User: What surface of the target does this binder cover? The target is a histone family DNA-binding protein from Desulfovibrionaceae, possibly just one domain, and the binder is a 72-residue minibinder.

Target: MKKQDFAKQVAQRAELESTSQGMIVVDTVLEALTRELSSGNSIQFRGFGTFGVSKRKARTGRNPQTGAPLKIKAHKAVTFKAGTELKNAANSPHFGLDWLQFKDISKTVGDIKSKIETKIKNPDQIGKEAKQYLDNAQTLYEDAGDRLKKAADSGGKAWGEVKTGLDKALGELKIAWKKAKDSF

Starting binder: DNDDENFYENYRMAQFLTDAYIMIREEFKENGASEKEEKTAKLLEKVVLRLGKKVLTPEEFEKYKKILEKFR

The two are predicted to dock like this:
Amino acid sequence: MKKQDFAKQVAQRAELESTSQGMIVVDTVLEALTRELSSGNSIQFRGFGTFGVSKRKARTGRNPQTGAPLKIKAHKAVTFKAGTELKNAANSPHFGLDWLQFKDISKTVGDIKSKIETKIKNPDQIGKEAKQYLDNAQTLYEDAGDRLKKAADSGGKAWGEVKTGLDKALGELKIAWKKAKDSF
Amino acid sequence: DNDDENFYENYRMAQFLTDAYIMIREEFKENGASEKEEKTAKLLEKVVLRLGKKVLTPEEFEKYKKILEKFR
């Protein structure tokens, strides 16, 4: 399948006005992927795989024409690791809405944490109970982040545990925010 | 059959492009976006919303729309 054929399918499936709009979408995505990889970042696509960059050490190889030793300089290489669903070409009965809900919850937790940190100039200003809820939320958020990384490689079955941990962290953080706000 | 294959193709495309859309919006928040870049992000948003509507229940689609709005 050529890029133009894929762009045509995007335009047809999304009922766009033209194949040119489909090409704009495809080019936009490829350009953003290139920028992220050029910055050395990894990019995870749920149910598909992870693009990344690895550092390759200098080594000695062989000239394929002569067999003579050949020094290969250290460099960076773009990598792709297929997720389980892509490897198996498995039926995917559900859209990855649970993973998107994780990103939404994660953003909400981060925003609330930032508001607390911005409003509290002295950590001793927050009540002891609010501080405990904040510490609990931070621990749950970090654990959920670790579990999400594993879940992205195995499909949606681990999402339940991740979501439970995030819901608890969000609950703790909302209580901490309410108590800290009342201290002002 | 063909209806099942169209669903899975729409599903896979929606899932991939949703992740791409979020990546692009997060980059824009960090680095800013030109007027042209904003227009192309809005086109991609239209795409993911239309594909999402085809593969999500009405209840799921309303949640999906609200989540995407937070990344604008």

Model: It covers a largely hydrophobic surface formed by the target's first two helices and the strand carrying Phe45, bordered by Arg13, Arg35 and Glu36. The binder's first two helices lie across it, while its third reaches the target around Leu100. All structures and binding effects here are computed, not measured.

User: What do the binder replacements Gln15Glu, Ile24Gly, Leu44Ile and Val55Pro do?

Model: They are expected to hurt badly, and no reliable complex emerges. Gln15 hydrogen-bonds to the backbone of target Arg46, binder Ile24 rests on target Thr28 and Ala32, and Val55 touches target Phe95. Glycine and proline both disfavor helices, a possible cause. The starting binder remains the working design.

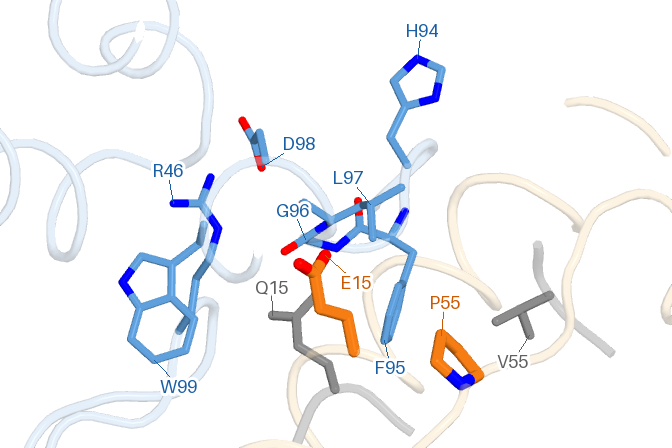
Gln15Glu and Val55Pro overlaid on the earlier pose near target Arg46 and Phe95, with old side chains gray, new ones orange and target residues blue. In every panel, a dashed line is a polar contact in that particular model; the discussion ignores those that don't recur across predictions.

User: What about Gln15Asn, Asp19Glu, Val47Phe and Leu51Phe?

Model: The design scores far below the start, without a dependable pose. Val47 sits among target Val10, Ala14 and Leu16, with Leu51 against target Arg13 and Ala14. Two aromatic rings may crowd that patch.

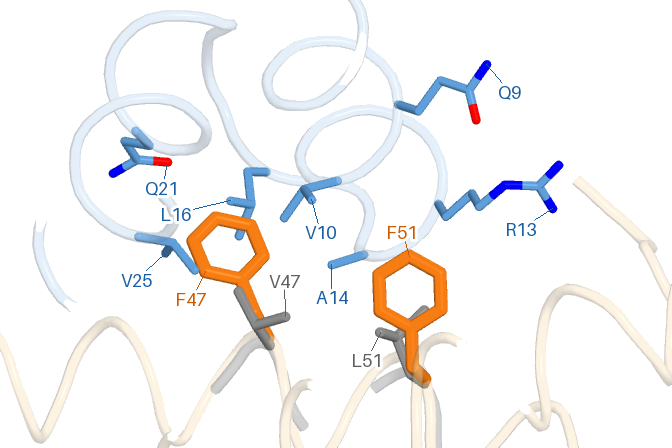
Val47Phe and Leu51Phe overlaid on the earlier pose by target Val10, Arg13 and Ala14.

User: And Phe16Met, Glu26Asp, Ile67Met and Lys70Gln?

Model: These are predicted to be tolerated, with no gain to carry forward. The binder shifts, and Met16 keeps target Phe48 but loses Phe45. Positions 67 and 70 release the target, including a salt bridge to its Asp104, so those third-helix contacts may be dispensable.

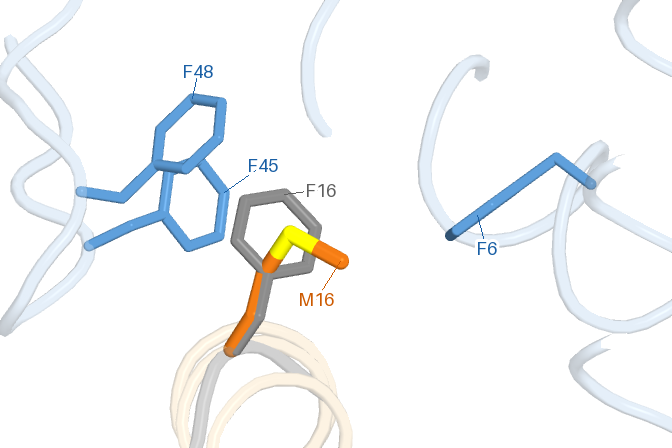
Phe16Met near target Phe45 and Phe48, with the old binder on the new pose.

User: How do Met23Leu and Arg50Asn fare?

Model: The modelled interaction gets stronger, making this the working design. Leu23 keeps target Glu36 and Ile43 but leaves Ala32. Asn50 retains the hydrogen bond to target Ala14's backbone, dropping the one to Glu15. As the pose shifts, binder Asn6 bonds to target Arg13 and Asp19 forms a salt bridge with target Arg46. Shorter, less flexible side chains may settle more easily, though neither replacement can take sole credit.

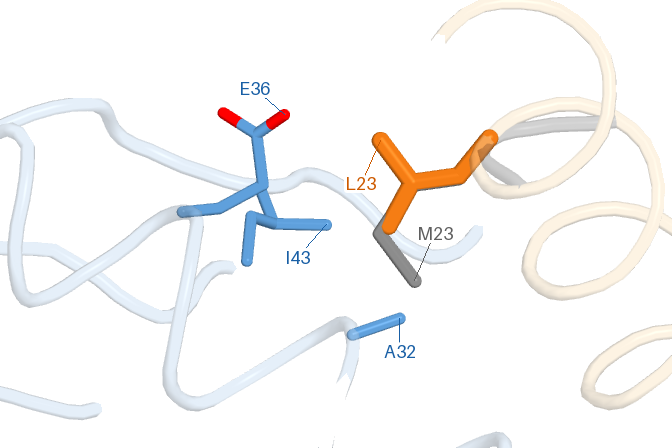
Met23Leu near target Glu36 and Ile43, with the old binder on the new pose.

User: What follows from Tyr8Thr, Met13Tyr, Asp19Tyr and Ile24Tyr?

Model: They are predicted to be severely damaging. Thr8 gives up target Gly96, Leu97 and Leu100, and Tyr24 loses target Ala32. Tyr19 keeps the bond to target Arg46's backbone but not the salt bridge. Three new rings on one helix may force the accompanying shift, although Tyr13 and Tyr19 both gain contacts.

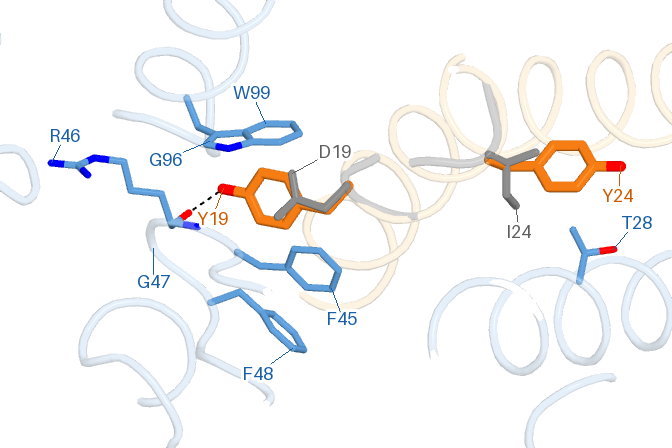
Asp19Tyr and Ile24Tyr near target Thr28, Phe45 and Arg46, with the old binder on the new pose.

User: Suppose we take Phe7Glu, Phe16Ile, Leu23Phe and Leu51Met?

Model: The modelled interaction gets much weaker, and the binder's placement becomes uncertain. Phe7 has no steady target contact, but Phe16 meets target Phe45 and Phe48, and Leu23 meets target Ile43. Reshaping both may spoil the fit along the strand.

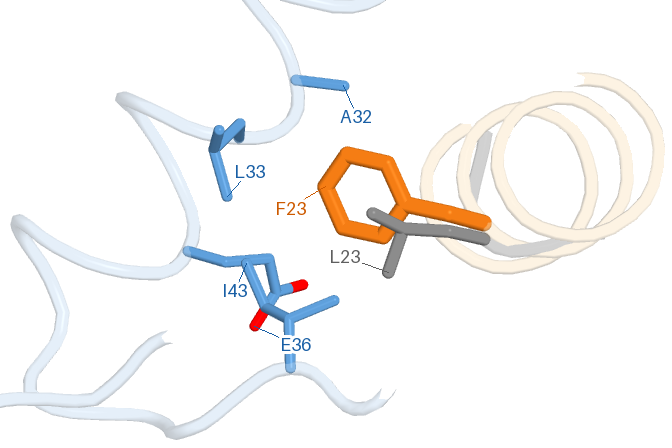
Leu23Phe overlaid on the earlier pose by target Ala32, Glu36 and Ile43.

User: How about Tyr8Trp, Glu9Asp, Leu43Ala and Leu51Ile?

Model: This set is predicted to destabilize the complex greatly, leaving no trustworthy pose. Leu43 spans target Leu16, Gln21, Ile24 and Val25, which alanine is probably too small to cover. The other replacements disturb positions facing target Leu100 and Arg13, so the blame is uncertain.

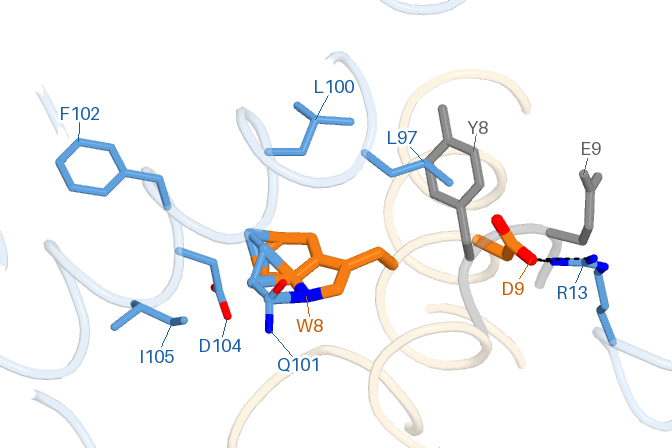
Tyr8Trp and Glu9Asp near target Arg13, Leu97 and Leu100.

User: And Tyr11Gln with Val47Leu?

Model: The pair scores far below the working design, with no convincing placement. Tyr11 no longer holds the target steadily, whereas Val47 touches target Ala14 and Leu16. That makes leucine the likelier culprit: even one extra carbon may not fit.

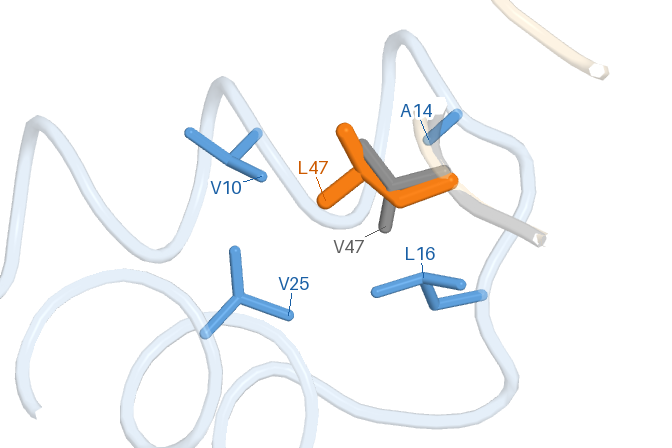
Val47Leu overlaid on the earlier pose by target Val10, Ala14 and Leu16.

User: What happens with Tyr11Lys, Phe16Leu, Ala20Glu and Glu27Asp?

Model: They are expected to hurt greatly, and the complex cannot be modelled reliably. Ala20 lies against target Val29, where glutamate would probably bury a charge in a tight, greasy spot. Position 16 also loses its ring, and the acid paired with target Arg35 shortens.

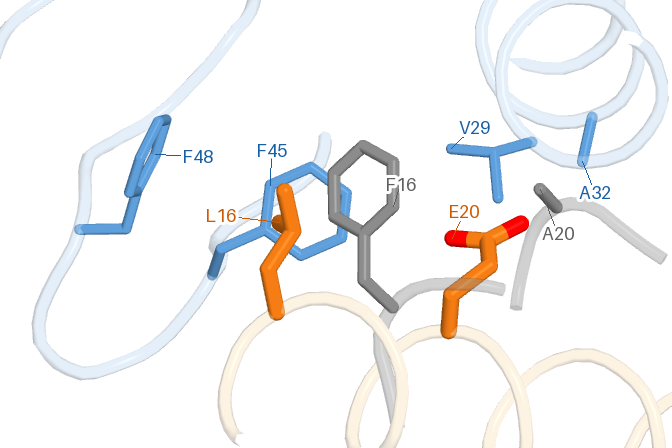
Phe16Leu and Ala20Glu near target Val29, Phe45 and Phe48.

User: What of Asn6Ser, Tyr8His, Tyr11Leu and Leu23Phe?

Model: The modelled interaction gets weaker. Ser6 still bonds to target Arg13, Leu11 finds target Phe95, and Phe23 adds target Ala32. However, His8 loses its predecessor's contacts, and the shifted pose brings binder Lys29 near target Lys107. That loss and repulsion may outweigh the gains.

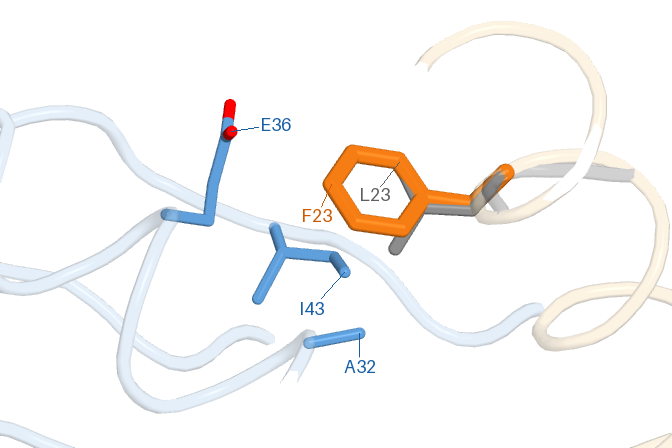
Leu23Phe near target Ala32, Glu36 and Ile43, with the old binder on the new pose.

User: And Tyr8His paired with Leu51Val?

Model: That pair is predicted to be damaging. His8 trades target Gly96, Leu97 and Leu100 for Pro93, while Val51 keeps target Ala14 but falls short of Arg13. Lys29 again approaches target Lys107. Reduced coverage or repulsion could be responsible.

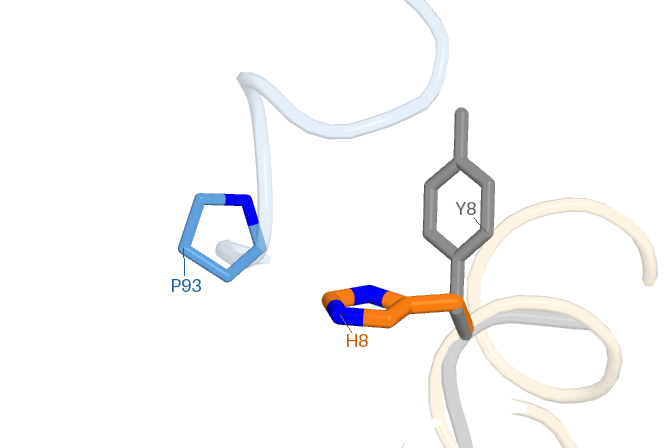
Tyr8His near target Pro93, with the old binder on the new pose.

User: What do Phe16Tyr and Thr40Ser do?

Model: They are predicted to destabilize the complex. Ser40 still touches target Thr28, but Tyr16 loses target Phe45, keeping Phe48. Methionine loses the same contact in a tolerated design, so that seems insufficient. The hydroxyl may help drive the shift that breaks Asn6's bond to target Arg13 and Asp19's salt bridge.

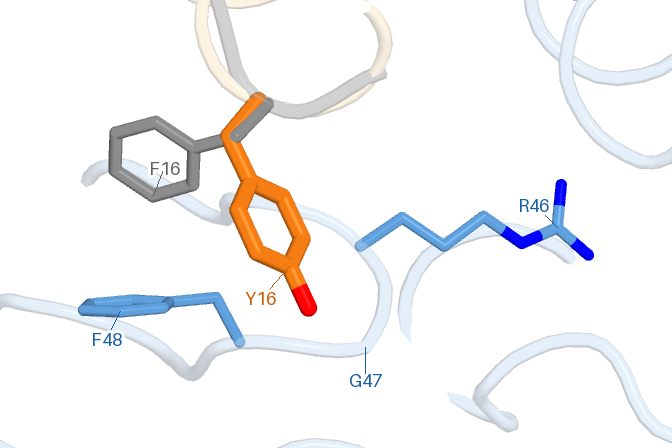
Phe16Tyr near target Arg46 and Phe48, with the old binder on the new pose.

User: How do Glu27Ile and Leu51Tyr compare?

Model: They score far below the working design. Ile27 lies against target Ala32 and Arg35 but cannot form the salt bridge. Tyr51 still meets target Arg13 and Ala14, yet binder Asn6 and Met13 both lose that arginine, and Met13 also loses target Val10. The missing charge and crowding by the ring are both plausible causes.

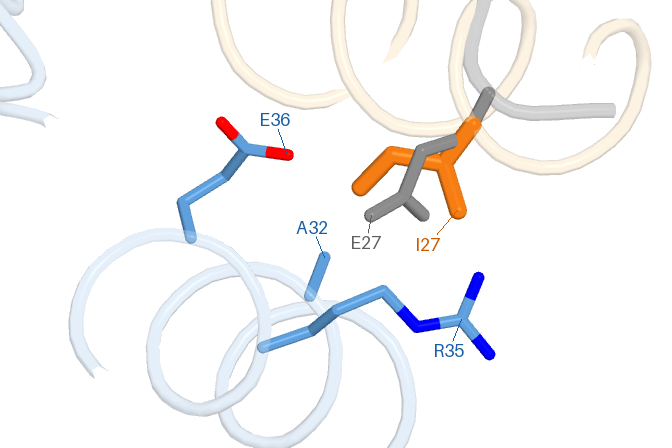
Glu27Ile near target Arg35 and Glu36, with the old binder on the new pose.

User: What about Asn6Asp, Glu9Ile, Asp19Asn and Thr40Asn?

Model: Together they are predicted to be advantageous, and this becomes the working design. Asp6 turns a hydrogen bond with target Arg13 into a salt bridge, while Ile9 rests against the same arginine, suiting its hydrocarbon stem. Asn19 gives up the salt bridge to target Arg46 but keeps the backbone bond and target Phe45, suggesting charge is unnecessary there. Asn40 touches target Ile24 as well as Thr28. Elsewhere, Ala20 gains target Phe45 and Leu44 gains target Val29. The individual contributions cannot be separated.

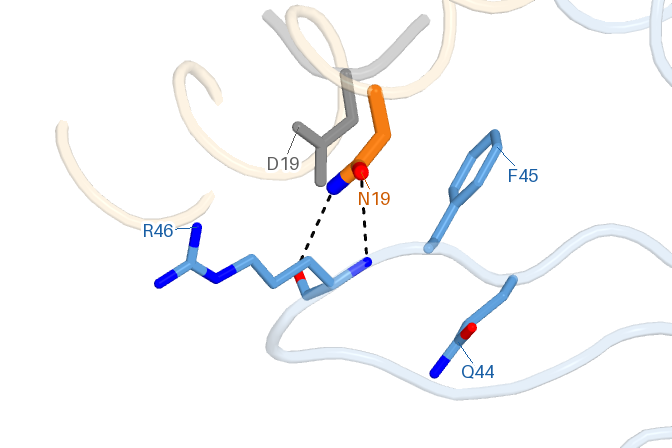
Asp19Asn beside target Gln44, Phe45 and Arg46.

User: And Tyr8Met, Glu27Asp, Glu37Ala and Leu43Tyr?

Model: The design scores about level with the working design, which stays. Met8 reaches target Gly96, Asp27 preserves the salt bridge with target Arg35, and Ala37 sacrifices only a glancing contact. Tyr43 keeps target Gln21 and Ile24 but loses Val25, which binder Leu44 picks up, perhaps compensating.

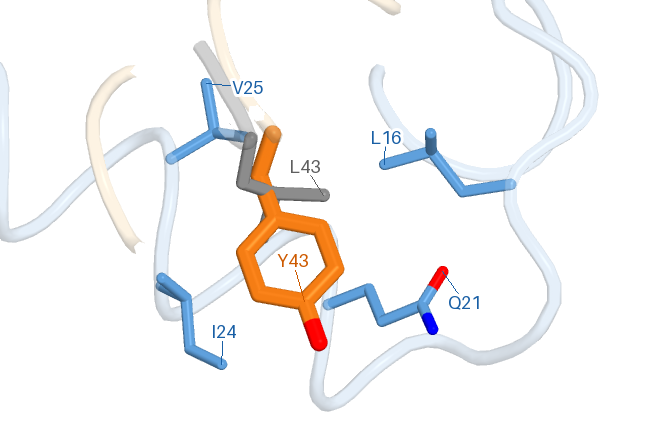
Leu43Tyr among target Gln21, Ile24 and Val25.

User: What comes of Glu27Asp, Glu37Asn, Leu43Lys and Leu44Phe?

Model: The modelled interaction gets far weaker, with no credible pose. Asp27 can be accommodated, so suspicion falls on the binder's second helix. Lysine brings charge to target Ile24 and Val25, and phenylalanine may be too bulky against target Val29.

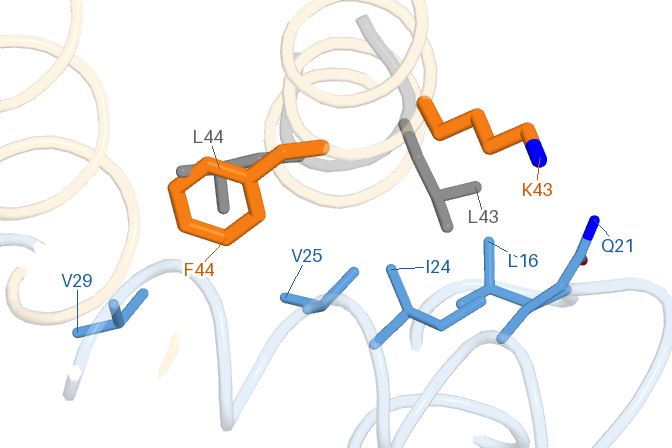
Leu43Lys and Leu44Phe overlaid on the earlier pose by target Ile24, Val25 and Val29.

User: How about Asn10Trp, Asn40Arg, Val47His and Lys54Tyr?

Model: These are expected to hurt severely, and no arrangement is dependable. Asn10 and Lys54 both hydrogen-bond to target Arg13, and Lys54 pairs with target Glu15. Aromatic rings probably disrupt that network, while histidine and arginine add bulk against the target's helices.

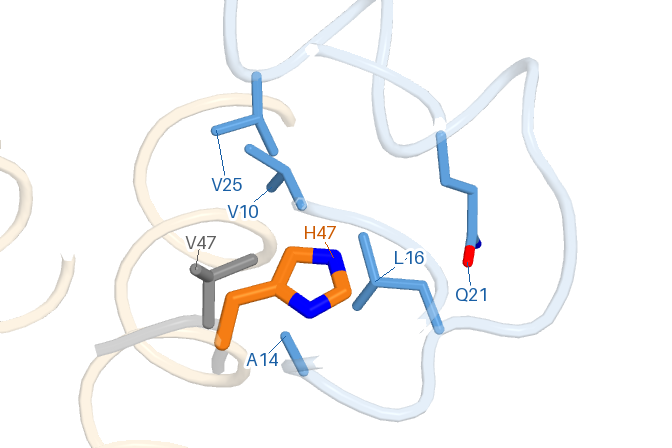
Val47His overlaid on the earlier pose by target Val10, Leu16 and Val25.

User: And Asp6Glu, Tyr8Leu, Glu27Asp and Val47Asn?

Model: They are predicted to be very damaging, leaving the binding mode unresolved. Both acids keep their charge, and Tyr8 now only grazes the target. Asn47 is the main suspect, since it puts a polar amide where valine contacts target Val10, Ala14, Leu16 and Val25.

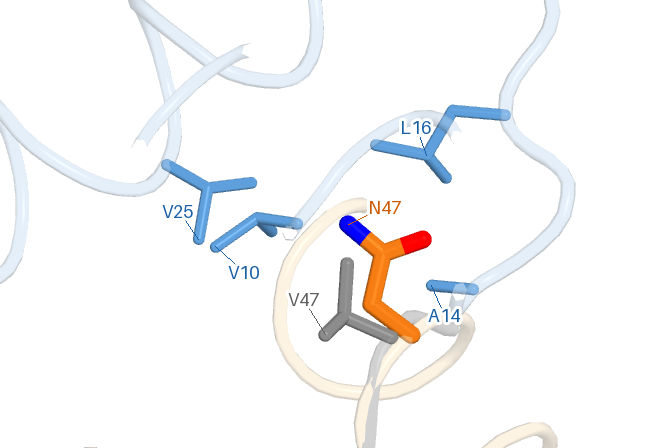
Val47Asn overlaid on the earlier pose by target Val10, Ala14, Leu16 and Val25.

User: Which design is best overall?

Model: The one combining Met23Leu and Arg50Asn with Asn6Asp, Glu9Ile, Asp19Asn and Thr40Asn. Its predicted binding is far better than the start's, and its interface is confidently modelled.

Final binder: DNDDEDFYINYRMAQFLTNAYILIREEFKENGASEKEEKNAKLLEKVVLNLGKKVLTPEEFEKYKKILEKFR

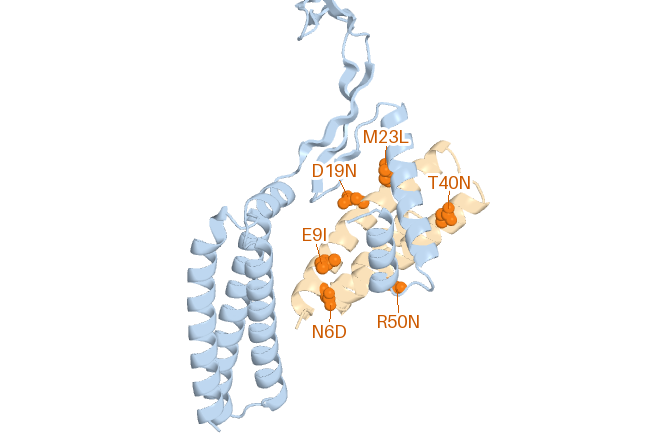
The whole final complex, with the target pale blue, the binder pale orange and side chains differing from the start as orange spheres.

User: So what does this target want from a binder?

Model: The predictions favor a closely fitted hydrophobic center on the binder's first two helices. Phe16 meets target Phe45 and Phe48, with methionine tolerated, and small Ala20 fits against target Val29. Met13, Leu23, Ile24, Leu43 and Leu44 fill the surrounding surface. Val47 and Leu51 look especially particular: every design changing either scores lower, though always with other replacements present.

Around the edge, the predictions favor matched polar partners: Asp6 and Asn10 for target Arg13, Arg12 for target Glu85, an acid at 27 for target Arg35, and Lys54 for target Glu15. Asn19 and Asn50 bond to the target's backbone, while the third helix appears less important.

The predictions argue against charge at binder positions 20 and 43, bulk or polarity at 47, helix-breaking residues, and several new aromatic rings at once. Extra contacts alone do not ensure stronger predicted binding.